User: The target is the regulatory protein RecX from Ectothiorhodospiraceae: MEREAEVREQAIRLLARREHSVRELAFKLTRRGVPEELADAVIARLAQEGLQSDARYAESWVRHRVEQGYGPLRIRAELRERGVADAVAGPALAEVERQIDWADLARQVWARRFGTAPADLRERARQQRYLERRGFAAGHIRQVMSAAAQPD

The starting nanobody is: EVQLLESGGGLVQPGGSLRLSCAASGFTLSNYAMSWVRQAPGKGPEWVSGIDAQNRLTYYADSVQGRFTISRDNSKNTLYLQMNSLRAEDTAVYYCARYSDDGYFVPDNLSGIDSRGQGTLVTVSS

The two are predicted to dock like this:
Amino acid sequence: MEREAEVREQAIRLLARREHSVRELAFKLTRRGVPEELADAVIARLAQEGLQSDARYAESWVRHRVEQGYGPLRIRAELRERGVADAVAGPALAEVERQIDWADLARQVWARRFGTAPADLRERARQQRYLERRGFAAGHIRQVMSAAAQPD
Amino acid sequence: EVQLLESGGGLVQPGGSLRLSCAASGFTLSNYAMSWVRQAPGKGPEWVSGIDAQNRLTYYADSVQGRFTISRDNSKNTLYLQMNSLRAEDTAVYYCARYSDDGYFVPDNLSGIDSRGQGTLVTVSS
């Protein structure tokens, strides 16, 4: 009881600074010596109360990674590794997608990194692999590479 | 008491490889997000690579993507940077850096670093 109230206060301080996923919050509490069972119980109650939300965490993560020029395939994989369920990650990506166009973001990333149409097939493949590592889908990459080959 | 000690730097030819080590003491390395930062002569610091504490996600600057690999060995409390296909522009002092608990780990930036080592010099020269 006394320990539960102290753990709750610790968790609230972390959440007040920014969103945390269930996994991240549990990690931070348990590394400070909080028993896993107690951390899980506290986090579950905070989630029920709406103070912790994987959905808000996912949306925040998506916005940060989009600003850094990453595509949806990479961001979805990152959320999975951070313990965010696909059912939560998908809507978070869709919400951000209402304000951005992934193909246009891929074009901007391409322009900043390369800015020049590929001179041969080897360079084209190199540019495509770069965009793939950034997590853009094949359709986005095809649009970027097609536009680069047809300058106005 | 927090200490980070880099090692493994040296002189290497272009195309060569080096493995940098960062021995951590005074804290458990796996509990913190970590990065490598480099500083070339006469230039500002450049973020190179990072590793997330909670799930081992790794991140790389565009300039090193595909050539460098960050990793850690929790049993030795040591962070590593494997550097392959080295180029002259990789010449720099390389620092191991720890992120604070209250910093949001955002790859490709230096915000939230609260500790770093003294660095190890890597010189890439023919």

Expert: Every structure and binding outcome here comes from prediction rather than measurement.

User: What do the binder replacements Y32N and A53R do?

Expert: The binder's Tyr32, in CDR1, grazes target Arg31, and its Ala53, in CDR2, rests against target Phe27. The pair is predicted to weaken binding, so the start remains the running best. No reliable arrangement of the complex emerges. A long, positive arginine may suit this arginine-rich surface poorly, but either replacement could be responsible.

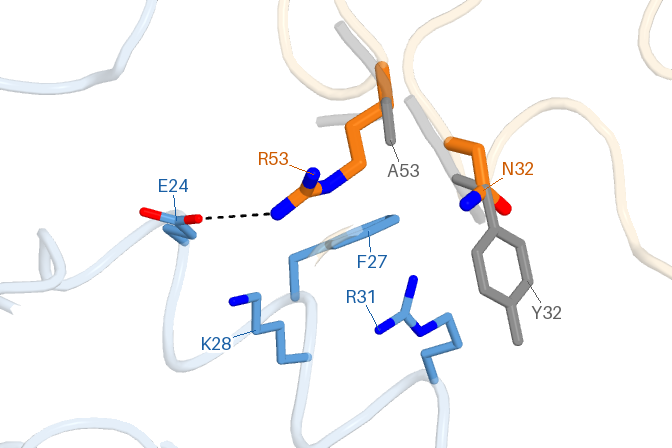
Y32N and A53R near target Phe27 and Arg31, with old side chains gray, new ones orange and target residues blue. Each close-up shows one of several predicted models, with close polar atoms joined by dashes; the text follows the consensus of the predictions, so the two can differ.

User: What about P107S?

Expert: In CDR3, Pro107 lies against target Arg65 and makes a backbone hydrogen bond to target Gln68. Predicted binding is about the same with serine, and proline stays. Ser107 has no lasting contact with the target, which suggests that the proline's contacts are dispensable.

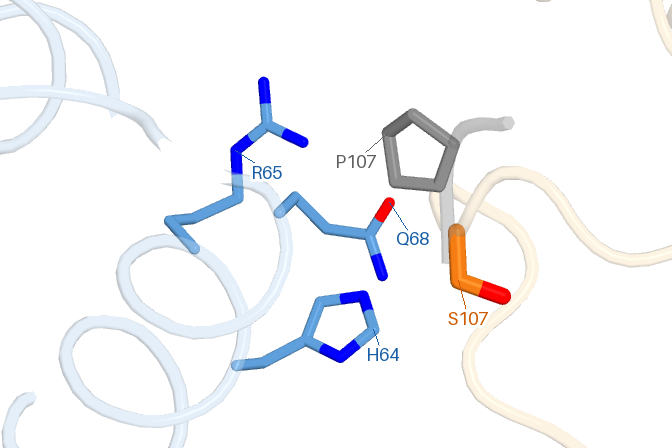
P107S beside target His64, Arg65 and Gln68.

User: How does D101Y fare with G103W?

Expert: Both are in CDR3. Asp101 forms salt bridges with target Arg31 and Arg32 and a backbone hydrogen bond to Lys28, while Gly103 brushes target Arg18. This design is expected to reduce affinity and is dropped. Its placement is uncertain. Losing a negative charge among basic residues could be costly, as could fitting two large rings into the loop.

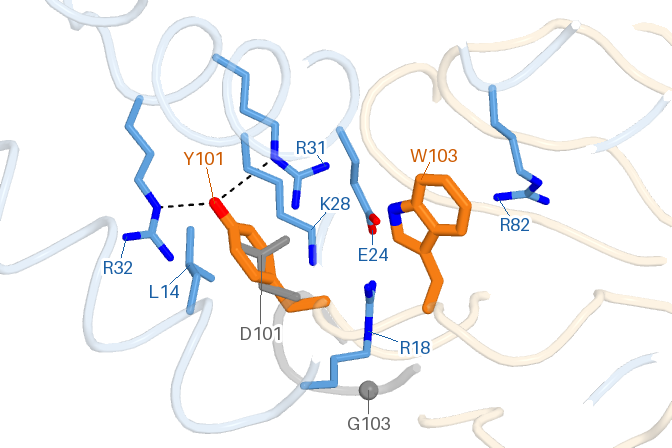
D101Y and G103W with target Arg18, Lys28, Arg31 and Arg32.

User: And Q54H?

Expert: Gln54 of CDR2 sits against target Glu24 and Phe27. Expected affinity hardly moves, so glutamine is retained. Histidine keeps only the Phe27 contact, implying that touching Glu24 adds little.

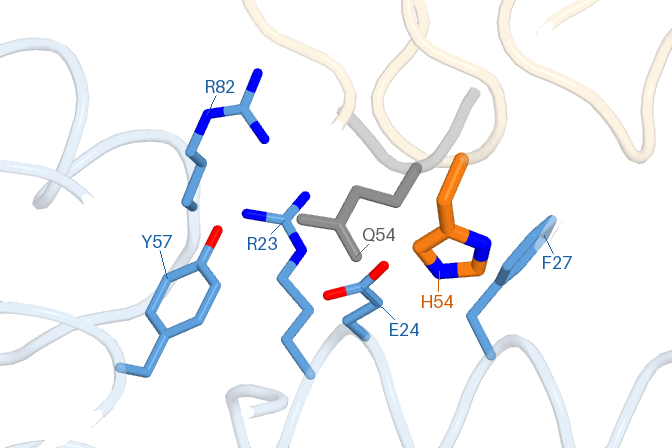
Q54H near target Glu24 and Phe27.

User: What happens with L57E and Y59D?

Expert: In CDR2, Leu57 contacts target Glu78, Glu81 and Arg82, while Tyr59 leans on target Arg65 and hydrogen-bonds to Arg82. The modelled interface deteriorates, and neither replacement is kept. There is no dependable structure to inspect, but glutamate at 57 may be repelled by the target's glutamates, and aspartate lacks tyrosine's reach and broad ring.

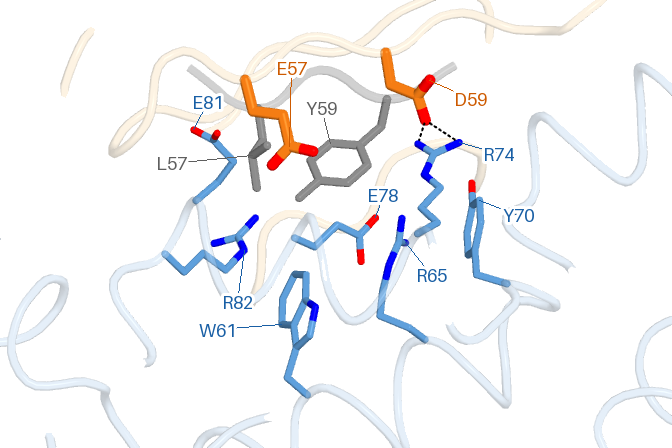
L57E and Y59D among target Arg65, Glu78, Glu81 and Arg82.

User: What about D101G with F105I?

Expert: The binder's Asp101 pairs with target Arg31 and Arg32, whereas Phe105, also in CDR3, only skims target Trp61 and Arg82. The design is predicted to bind worse than the running best and is set aside. Its contacts are unresolved. Both designs that remove Asp101 lose ground, hinting that its charge matters, though each carries a second replacement.

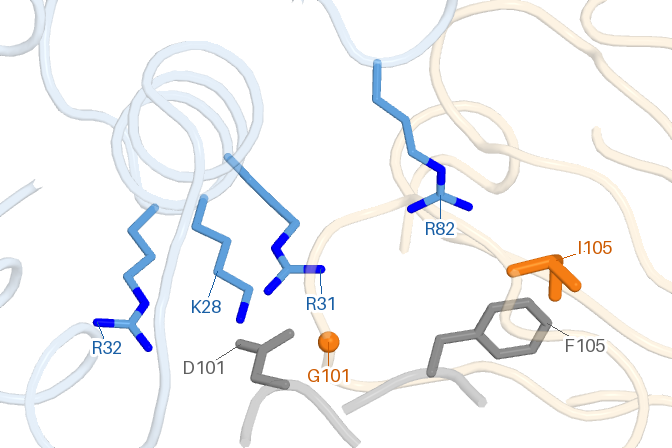
D101G and F105I with target Lys28, Arg31, Arg32 and Arg82.

User: How does P107Y compare?

Expert: This replaces the proline that meets target Arg65 and Gln68. Predicted affinity is essentially level, so the running best stands. The binder shifts, with Tyr107 against target Glu78. Its Asp101 gains contact with target Lys28 and its Asp108 with target Tyr70, while its Tyr59 switches hydrogen-bond partners from target Arg82 to Glu81. The gains and losses may offset each other.

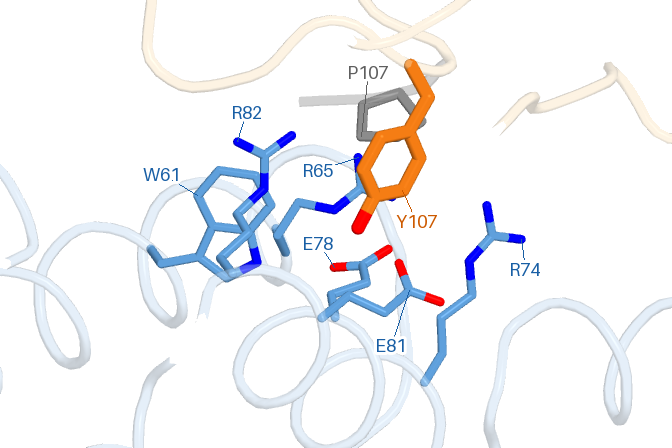
P107Y near target Arg65 and Glu78, with the old binder laid onto the new pose.

User: And P107W?

Expert: The same proline, beside target Arg65 and Gln68, gives way to a still larger ring. No real change in binding is predicted, and tryptophan is not adopted. It lies against target Arg74 and Glu78, so there seems to be room for bulk here, but little reward.

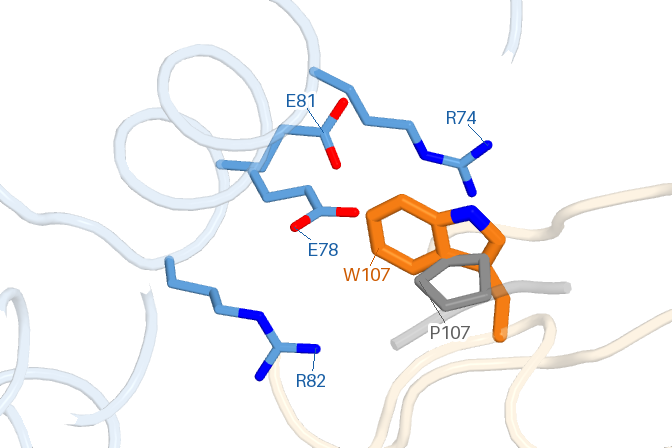
P107W near target Arg74 and Glu78, with the old binder superimposed on the new pose.

User: What do A53V and P107E do together?

Expert: The binder's Ala53 touches target Phe27, and its Pro107 touches target Arg65 and Gln68. The design is predicted to bind about as well as the running best, which stays. Val53 still meets Phe27. Glu107 forms salt bridges with target Arg65 and Arg74 but approaches the like charge of Glu78. That repulsion, and the loss of binder Tyr59's hydrogen bond to target Arg82, may cancel the gains here and elsewhere.

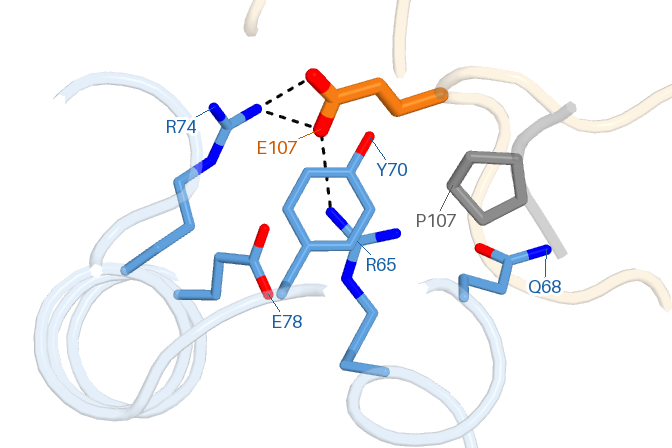
P107E among target Arg65, Tyr70, Arg74 and Glu78.

User: What about L57I?

Expert: The binder's Leu57 lies along target Glu78, Glu81 and Arg82. Modelled binding is little changed, and leucine remains. Isoleucine, which branches closer to the backbone, only grazes Glu81, so close packing here appears unnecessary.

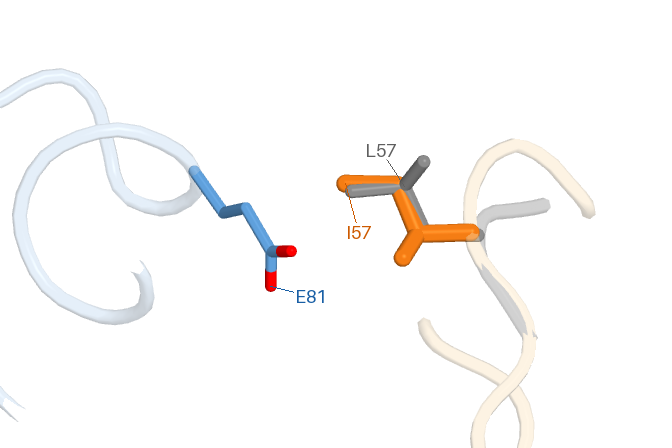
L57I beside target Glu81, with the old binder laid onto the new pose.

User: How do N31R and P107D fare?

Expert: The binder's Asn31, in CDR1, rests on the target's Arg31 and makes a backbone hydrogen bond to it, while Pro107 meets target Arg65 and Gln68. Weaker binding is predicted, and the pair is discarded. The binder cannot be placed with confidence. Since position 107 accepts varied residues, including glutamate, repulsion between the two arginines is plausible, although aspartate's effect is not isolated.

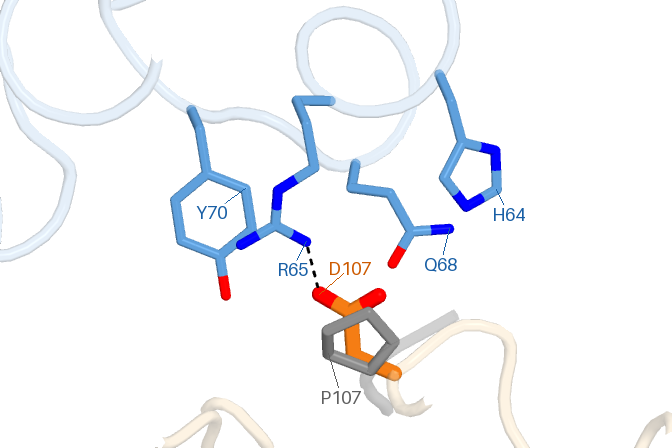
P107D near target His64, Arg65, Gln68 and Tyr70.

User: And Y59D with F105E?

Expert: The binder's Tyr59 contacts target Arg65 and Arg82, and its Phe105 lightly touches target Trp61 and Arg82. These replacements are expected to reduce affinity, so neither carries forward. No trustworthy complex shows why. Y59D appears in both this design and an earlier weaker prediction, but never alone; nearby arginines evidently do not guarantee that added acids help.

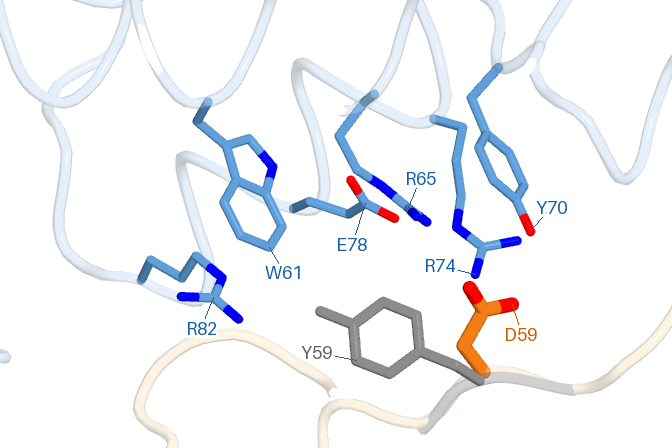
Y59D near target Arg65 and Arg82, with the variant laid onto the earlier design's pose.

User: What does N31S do?

Expert: The binder's Asn31 holds target Arg31 through packing and a backbone hydrogen bond. Predicted binding stays roughly even, leaving the running best in place. Serine preserves both interactions, which may explain the tolerance. Elsewhere, binder Val106 gains contact with target Trp61 and Arg65, while binder Tyr59 loses its hydrogen bond to target Arg82.

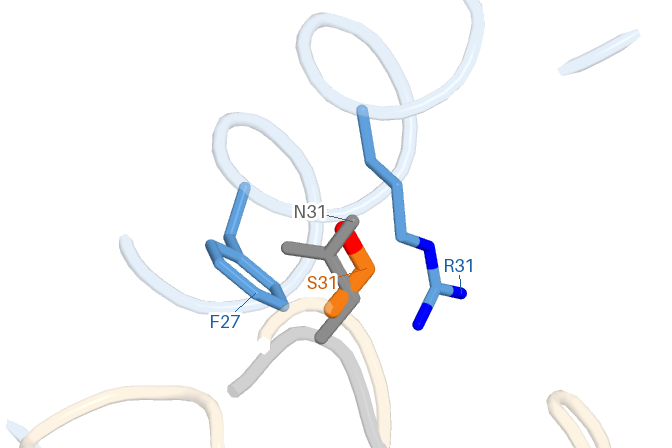
N31S beside target Phe27 and Arg31.

User: What about F105G?

Expert: Phe105 in CDR3 makes only glancing contact with target Trp61 and Arg82. This replacement is predicted to strengthen binding greatly, and the design becomes the running best.

Glycine itself makes no steady contact. The binder's Tyr59 now meets target Arg74, its framework Asp62 moves its salt bridge from target Arg134 to Arg133, and its Asp102 trades packing against target Arg17 for a backbone hydrogen bond to Arg18. These exchanges alone hardly explain so large a gain. Removing the side chain, or allowing backbone angles that favor glycine, may let CDR3 settle more comfortably. Isoleucine and glutamate would offer neither advantage.

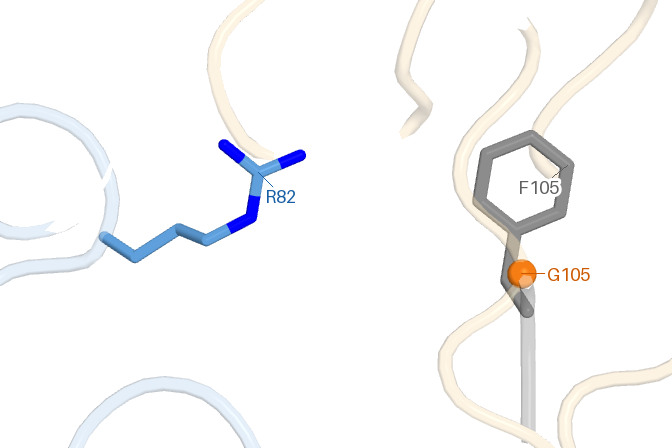
F105G beside target Arg82.

User: How do G103S and S111D fare on that background?

Expert: In this running best, Gly103 makes a backbone hydrogen bond to target Arg18, and Ser111, also in CDR3, has no persistent target partner. The modelled interface improves, and both replacements join Gly105 in the running best. Ser103 keeps the backbone bond, while Asp111 adds a hydrogen bond to target Gln68, whose amide can donate to a carboxylate. That bond may contribute, but the two effects cannot be separated.

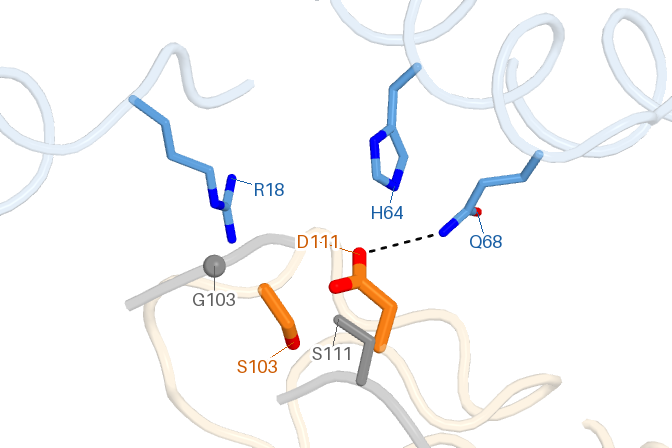
G103S and S111D with target Arg18, His64 and Gln68.

User: What happens with N31Y and V106P?

Expert: The binder's Asn31 has its packing and backbone bond with target Arg31, and Val106 in CDR3 sits against target Trp61 and Arg65. The pair is expected to enhance affinity and is carried forward.

Tyr31 keeps the old interactions and adds a hydrogen bond to the backbone of target Arg31. Pro106 keeps valine's partners and also reaches target Glu78. The binder's Tyr104 exchanges a hydrogen bond to target Ser60 for bonds to His64 and the backbone of Glu19, and binder Asp111 also bonds to His64. Proline may steady the loop, and an aromatic ring can pair well with arginine, but neither replacement can take sole credit.

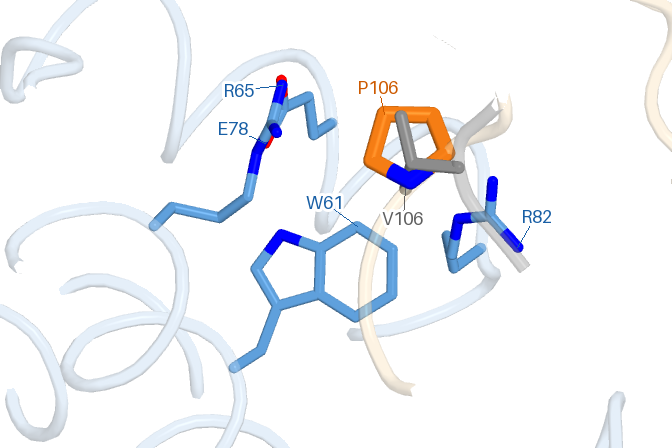
V106P among target Trp61, Arg65, Glu78 and Arg82.

User: Which design is best overall, and what does this target want?

Expert: The design carrying N31Y, G103S, F105G, V106P and S111D is predicted to bind far better than the start: EVQLLESGGGLVQPGGSLRLSCAASGFTLSYYAMSWVRQAPGKGPEWVSGIDAQNRLTYYADSVQGRFTISRDNSKNTLYLQMNSLRAEDTAVYYCARYSDDSYGPPDNLDGIDSRGQGTLVTVSS

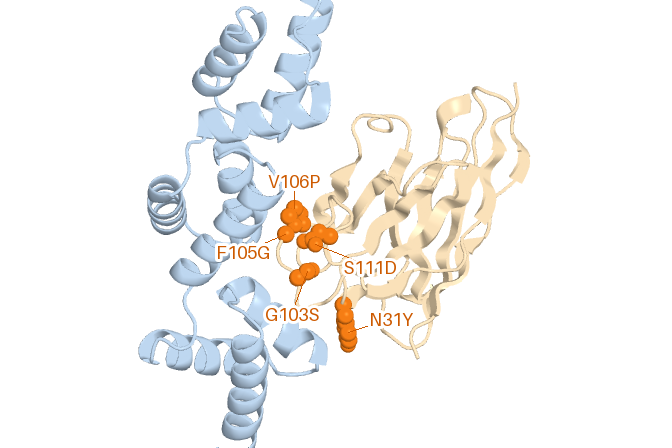
The final complex, with the target pale blue, the binder pale orange and side chains that differ from the start as orange spheres.

The predictions favor acidic binder residues placed against the target's arginines: Asp101 with Arg31, Asp102 with Arg17, Asp108 with Arg65 and Arg74, Asp52 with Arg82, and Asp62 with Arg133.

CDR3 carries most of the interface. Its aromatic Tyr104 lies among target Arg18, Tyr57, Ser60, Trp61 and His64, and its polar Asn109 and Asp111 hydrogen-bond to target Gln68. Glycine at binder position 105 has the clearest support, while Pro106 with Tyr31, and Ser103 with Asp111, are favored as pairs. A small nonpolar residue at binder position 53 suits target Phe27, and the single replacements tried at 54, 57 and 107 make little difference.

The predictions argue against removing Asp101, putting arginine at binder position 31 or 53, adding bulk at 103, or making 57 and 59 acidic, although each of these cautions rests on paired replacements.